# Substitutions in a nanobody against a BlaI/MecI/CopY family regulator

The target is a BlaI/MecI/CopY family transcriptional regulator from Enterococcus sp. HY326.

Target sequence: MDRLTKRERQILEVFWRTNQPLSIADVIEQDPDLNKNTVAAVVKKLFVNNLLEIGGIGYNKTALTRQYLPTISEEQFIAQEMSQDSLSKLVTNFIDTTKDMESLNELEKQILERKKLIKKDRN

Starting nanobody, numbered sequentially along the chain: EVQLQASGGGLVQAGGSLRLSCAASRSISSFLYMGWYRQAPGKQRELVASITRSGTIYYPDSVKGRFAISRDNAENTVYLQMNSLKPEDTAVYYCNTADRRFRQFWGQGTQVTVSS

Backbone model:
Amino acid sequence: MDRLTKRERQILEVFWRTNQPLSIADVIEQDPDLNKNTVAAVVKKLFVNNLLEIGGIGYNKTALTRQYLPTISEEQFIAQEMSQDSLSKLVTNFIDTTKDMESLNELEKQILERKKLIKKDRN
Amino acid sequence: EVQLQASGGGLVQAGGSLRLSCAASRSISSFLYMGWYRQAPGKQRELVASITRSGTIYYPDSVKGRFAISRDNAENTVYLQMNSLKPEDTAVYYCNTADRRFRQFWGQGTQVTVSS
């Protein structure tokens, strides 16, 4: 899925900010501007396109209700939409502006681990 | 038909640990998700851990940092590691899954009792 509509993005953001399995009814409760038919259609589209998965069940009175979780984080989704150049500039800006030494040390660790994996795959 | 066999419950002191197991009669890689639910007397069944097919994991705040779900596809088994147990964790614990047709399957419950 290369592009989401504004409404599709709005609904996916409900899942990202709540961090719990949500049914269609739960999404509407979190964002009352949304109508049921729109939410149902969008959730189905997101599920078919593998942006949502089943992550649990709940009850609506006596009926079992599907609950969904996103397959990727908001960060991962945004990164997929960025050019490699834009992503590189974003990372460079974070490195240049952060004052958090622990974050920098963790990034260094992850970079070194990734370089080891790349060298192993090339051999 | 999917059969789920839950085990590992028992009596434990507060602060202790237990590991629950849920063995499936069929490959767990074919399930839409695997979940652990619990139910205390007079309360509704609640989700305490879930892992999706892609590996997305969820915990409610009440157990986050204390419980860990994992799966072993080779053994067709899903685990719930429960650490730093509290008396309020006392409940019957159930494992649950769904197939591609959204049919639900539940294990028999296993009792977890946490004494103070």

All structures and outcomes here come from computed predictions of the interface, and none has been measured.

## L32I + F102L

In the starting nanobody, Leu32 of CDR1 touches target Ile54, while Phe102 of CDR3 lies against target Phe47, Ile54 and Arg66. With isoleucine and leucine in their places, predicted affinity falls, and the starting sequence remains the working design. Ile32 keeps its contact, but Leu102 reaches only target Arg66. Loss of the broad aromatic ring is a plausible cause, although neither substitution is tested alone.

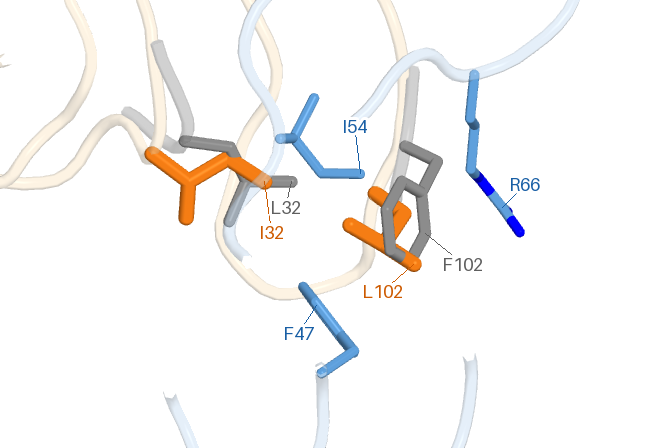
L32I + F102L beside target Phe47, Ile54 and Arg66, with old side chains gray, new ones orange and target residues blue. Here and below, any dashes link polar atoms that lie close in one sampled model; a bond that most other predictions lack is treated as absent in the text.

## R53K

Arg53 of CDR2 grazes target Glu53. Lysine leaves predicted affinity about the same and is not adopted. The Lys53 backbone forms a hydrogen bond to that glutamate, while binder Tyr58 loses contact with target Asn19. The conserved positive charge may explain the similar result.

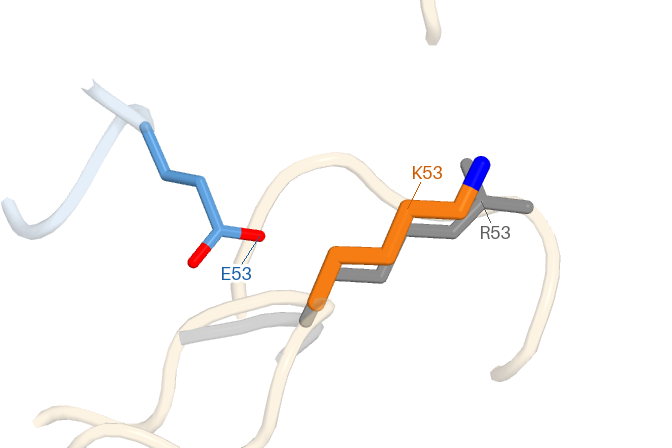
R53K beside target Glu53.

## R100P

Proline replaces Arg100, a CDR3 residue with no lasting target contact. The substitution is computed to be neutral, and the working design stands. Pro100 also stays clear of the target, and the loop appears to tolerate its restricted backbone.

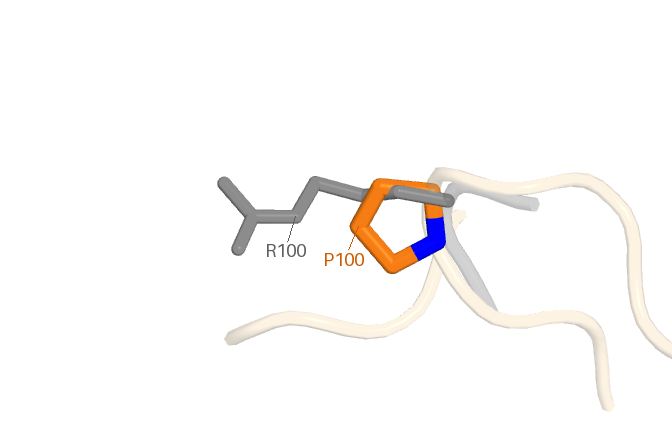
R100P, with no target residue near enough to show.

## A98M

Ala98 of CDR3, which makes no consistent contact, becomes methionine. This variant is a better predicted binder and becomes the working design. Met98 reaches target Ile54, Ile57 and Arg66, though binder Tyr58 parts from target Asn19. The long, flexible side chain probably covers nonpolar surface beyond the reach of alanine's methyl group.

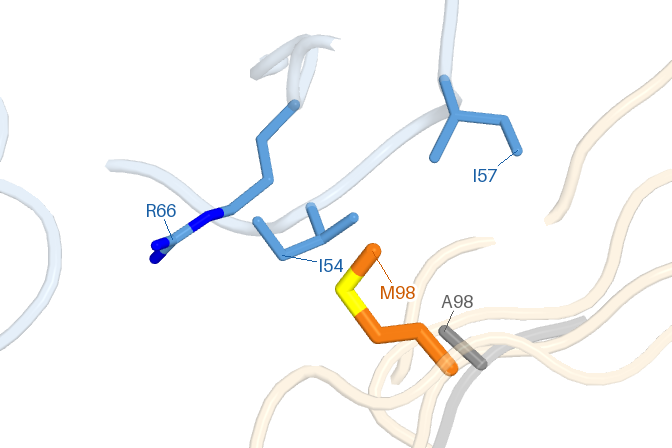
A98M with target Ile54, Ile57 and Arg66.

## F31L + Q104N

Phe31 of CDR1 has no persistent partner, whereas Gln104 of CDR3 rests against target Ile57 and Leu64. Predicted affinity rises with leucine and asparagine at these positions, and both are carried forward. Leu31 still makes no lasting contact, and the shorter Asn104 touches only target Ile57. The contacts do not explain the gain, which belongs to the pair.

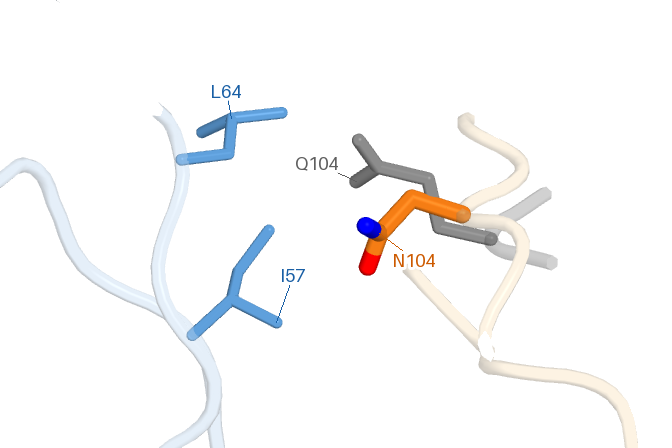
Q104N with target Ile57 and Leu64.

## Y33F + T52P + N96D + F102V

Binder Tyr33 lies along target Ile54, Gly55 and Gly56, and Thr52 of CDR2 hydrogen-bonds to target Glu53 while touching Leu69. In CDR3, Asn96 brushes target Ile57, and Phe102 covers target Phe47, Ile54 and Arg66. The combined substitutions are computed to be strongly unfavorable and are discarded.

Phe33 touches target Ile54, Gly56 and Ile57, and Asp96 gains a hydrogen bond to target Tyr59. However, Pro52 loses the hydrogen bond and the leucine contact, and Val102 reaches only target Arg66. Framework Tyr37 and Trp106 also lose packing against target Ile57. Removing the hydroxyl at 52 and the ring at 102 may outweigh the gains, but the effects cannot be separated.

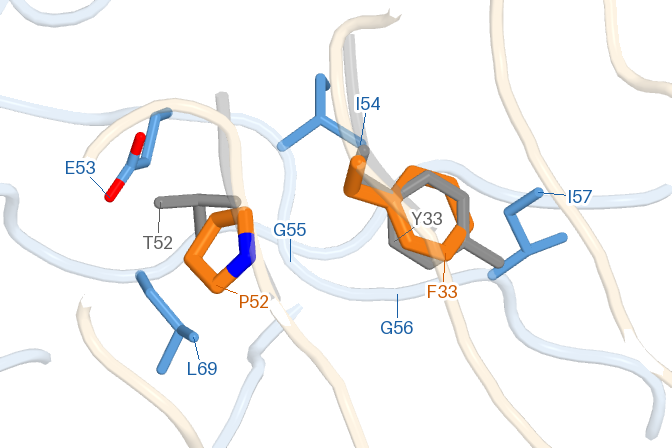
Y33F + T52P with target Glu53 through Ile57 and Leu69.

## R101G

Arg101 of CDR3 lacks a stable target contact and is replaced by glycine. Predicted affinity is essentially unchanged, so the working design keeps arginine. Gly101 finds no partner either, suggesting that this side chain contributes little to the interface.

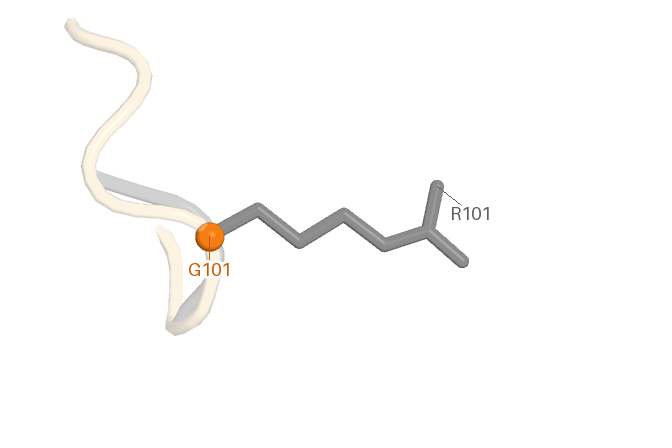
R101G, with no target residue within drawing range.

## R53A + S54D

Binder Arg53 lightly touches target Glu53, to which binder Ser54 hydrogen-bonds through both backbone and side chain. The variant with alanine and aspartate is a far poorer predicted binder and is set aside. It cannot be placed reliably on the target, so its contacts are unknown. Removing a positive charge and adding a negative one beside a glutamate plausibly creates repulsion.

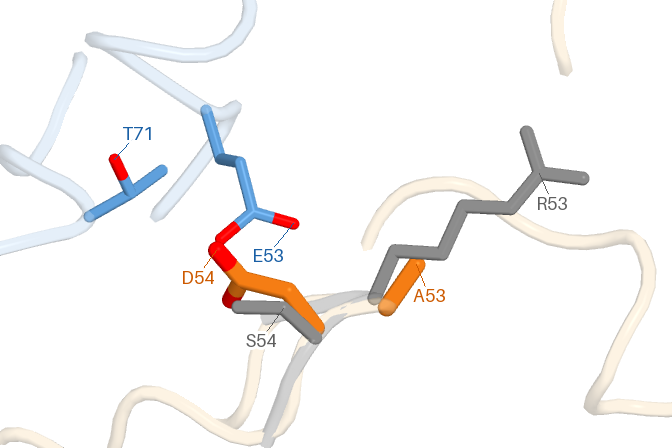
R53A + S54D laid onto the earlier design's pose, near target Glu53 and Thr71.

## N96S

Binder Asn96, at the edge of target Ile57, becomes the smaller serine. The computed effect is negligible, and asparagine stays. Ser96 makes the same glancing contact, while binder Asn104 gains target Leu64 and binder Tyr37 loses packing against target Ile57. Either small polar residue seems to fit.

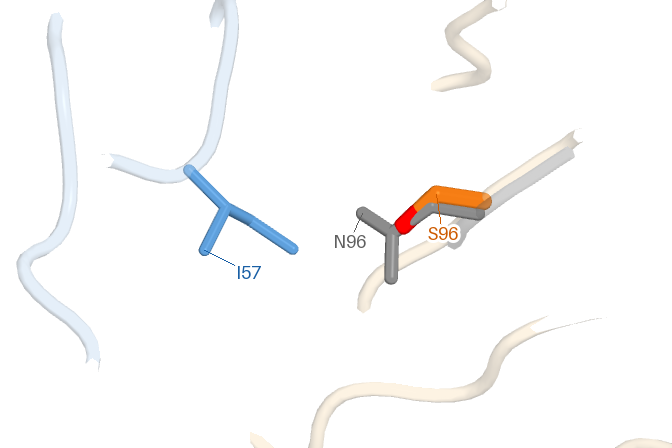
N96S beside target Ile57.

## N96Y

The same Asn96, skimming target Ile57, now becomes tyrosine. This substitution is computed to be unfavorable and is not kept. Tyr96 sits more fully against target Ile57, and binder Asn104 gains target Leu64. Yet binder Ser50 loses its hydrogen bond to the target Gly55 backbone, and binder Thr52 leaves target Leu69. The bulky ring may shift the nanobody, improving local packing at the expense of CDR2.

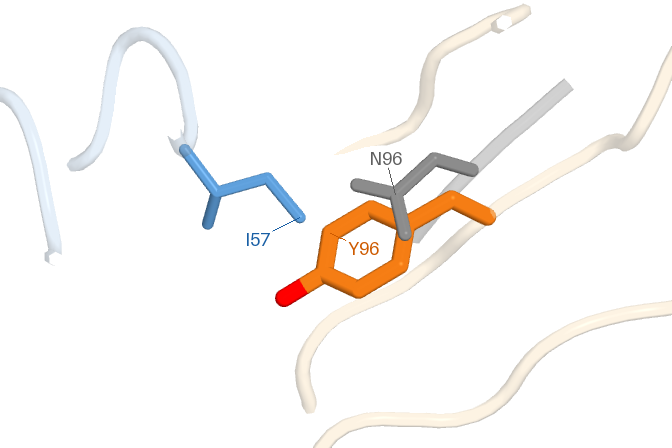
N96Y beside target Ile57.

## Y33F + R53K + T56I + R100P

Binder Tyr33 contacts target Ile54, Gly55 and Gly56, and binder Arg53 grazes target Glu53. Thr56 of CDR2 has only faint contact with target Glu53, Leu69, Pro70 and Thr71, while binder Arg100 has no regular partner. Together the substitutions are computed to be favorable, and all enter the working design.

Phe33 extends its contacts to target Ile57, and Ile56 settles against target Thr71. Lys53 and Pro100 behave much like their predecessors. Elsewhere, binder Asn104 gains target Leu64, and binder Phe102 loses target Ile54. Since R53K and R100P are each neutral in an earlier background, better nonpolar packing at 33 or 56 is a reasonable inference, though neither is isolated.

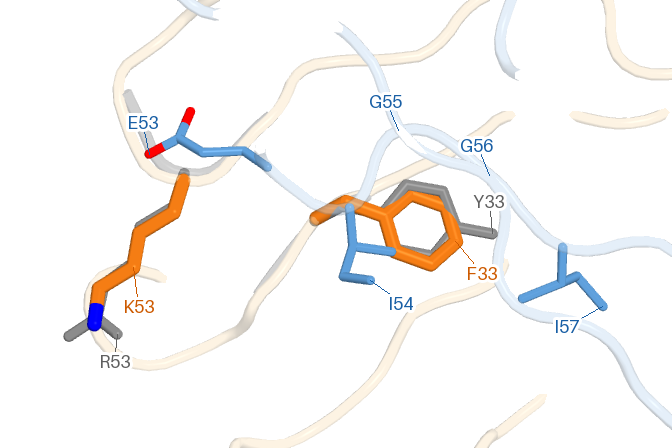
Y33F + R53K with target Glu53 through Ile57.

## L32K + F33I + T52S + I56W

Binder Leu32 touches target Ile54, and binder Phe33 spans the target strand from Ile54 to Ile57. In CDR2, Thr52 engages target Glu53 and Leu69, and Ile56 meets target Thr71. Predicted affinity falls sharply on replacing them, and the working design is retained. No dependable arrangement of the complex emerges. A charge beside nonpolar surface, a lost ring, a lost methyl group and added bulk could each contribute.

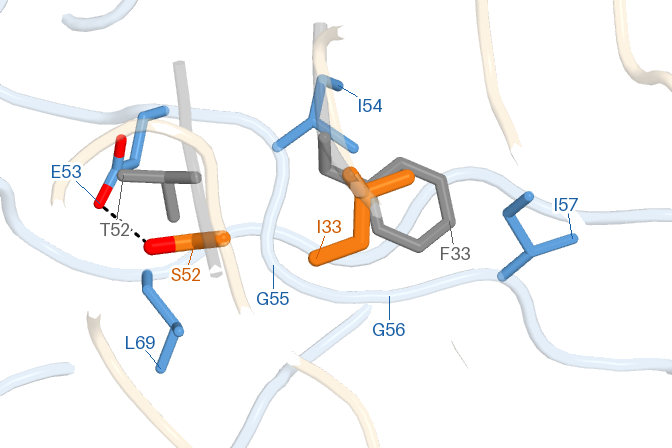
F33I + T52S with target Glu53 through Ile57 and Leu69.

## S54H + M98Y + F102D + N104F

Binder Ser54 hydrogen-bonds to target Glu53. In CDR3, Met98 now touches target Ile54 and Arg66, Phe102 meets target Phe47 and Arg66, and Asn104 contacts target Ile57 and Leu64. The variant is a much poorer predicted binder and is dropped.

His54 preserves the hydrogen bonds, Tyr98 adds one to target Arg66, and Phe104 keeps the same neighbors. Asp102, however, holds no contact. Binder Thr52 also loses target Leu69, and binder Asn96 and Trp106 lose target Ile57. A carboxylate probably suits the surface around target Phe47 poorly, although the larger side chains elsewhere may also disturb the fit.

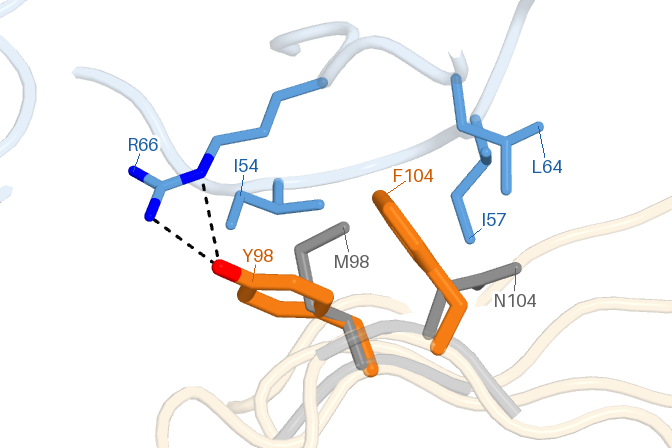
M98Y + N104F with target Ile54, Ile57, Leu64 and Arg66.

## S54T

Threonine replaces binder Ser54, whose backbone and hydroxyl both bond to target Glu53. Predicted affinity holds level, and serine remains. Thr54 keeps these bonds and adds some packing against the glutamate, so the extra methyl group appears tolerated but of little benefit.

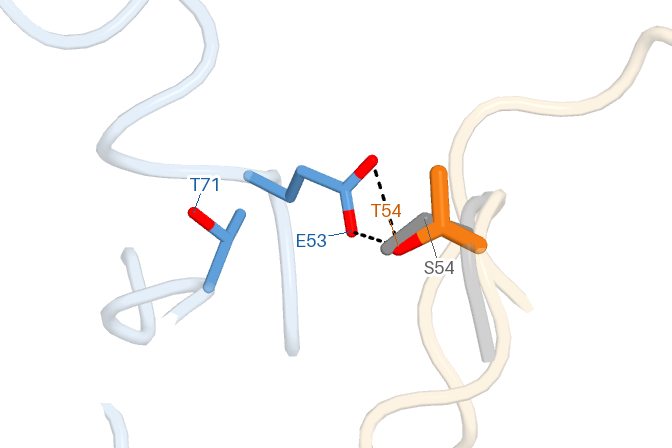
S54T with target Glu53 and Thr71.

## T52K

Binder Thr52, which hydrogen-bonds to target Glu53 and nestles against it and Leu69, becomes lysine. This substitution alone is computed to be highly unfavorable and is rejected. The modelled complex is too uncertain to assign contacts. Although lysine could in principle pair with glutamate, the site probably lacks room for so long a side chain.

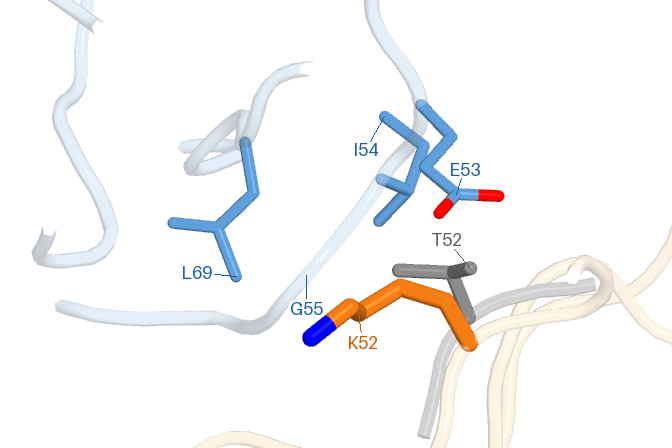
T52K with target Glu53, Ile54, Gly55 and Leu69.

## L32F + F33Q + T52A + M98P

Binder Leu32, Phe33 and Met98 converge on target Ile54, with Phe33 continuing to target Ile57 and Met98 reaching target Arg66. Binder Thr52 holds target Glu53 and Leu69. With these residues replaced, predicted affinity falls steeply, leaving the working design unchanged.

The nanobody is modelled in a different orientation. Phe32 meets target Ile72, Gln33 hydrogen-bonds to target Asn50 and the Leu52 backbone, Ala52 touches target Glu53, and Pro98 lies against target Asn50 and Thr71. These contacts apparently fail to make up for the lost cluster around target Ile54.

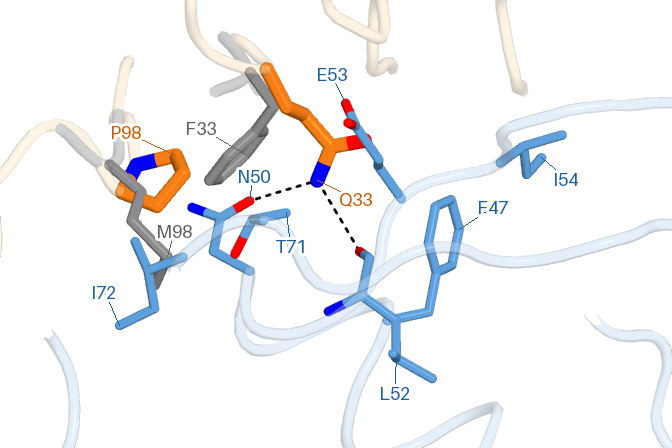
F33Q + M98P, with the old binder laid onto the new pose, near target residues including Asn50, Leu52, Glu53, Ile54 and Thr71.

## F31L + Y33F + R53K + T56I + A98M + R100P + Q104N

The best design overall carries these substitutions. It is a far better predicted binder than the starting nanobody, and its interface is modelled with confidence.

Final sequence: EVQLQASGGGLVQAGGSLRLSCAASRSISSLLFMGWYRQAPGKQRELVASITKSGIIYYPDSVKGRFAISRDNAENTVYLQMNSLKPEDTAVYYCNTMDPRFRNFWGQGTQVTVSS

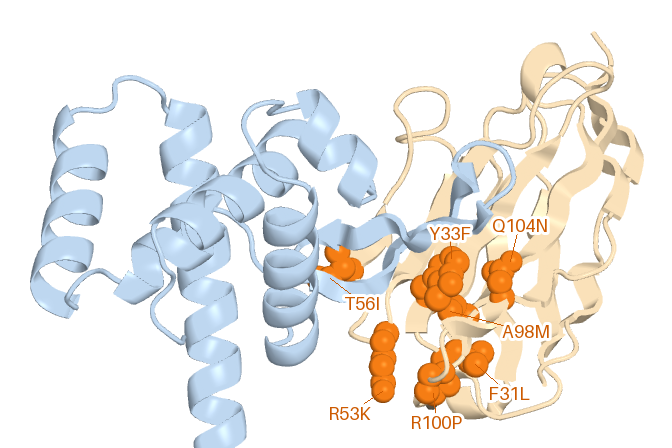
The final complex, with the target pale blue, the binder pale orange and side chains that differ from the start as orange spheres.

The predictions favor a binder that covers the target strand from Glu53 to Ile57. Nonpolar side chains suit binder positions 32, 33 and 98 around target Ile54, and methionine at 98 is the only gain shown by a single substitution. Binder Phe102 covers target Phe47 and Arg66, and every variant lacking it fares worse, though always with other substitutions present. Binder Asn96, Asn104 and Trp106 surround target Ile57, while Leu47, Ile56 and Tyr58 of the binder meet the target's loops.

The favored polar contacts come from binder Thr52 and a serine or threonine at 54, which bond to target Glu53, and from binder Tyr37 and Ser50, which bond to the target backbone. Binder positions 100 and 101 tolerate the substitutions tried.

The predictions argue against lysine at binder position 52, tyrosine in place of a small polar residue at 96, a shift toward negative charge at 53 and 54, and combinations that remove the aromatic ring at 33 or 102. They favor adding nonpolar contact where the existing hydrogen bonds can stay intact.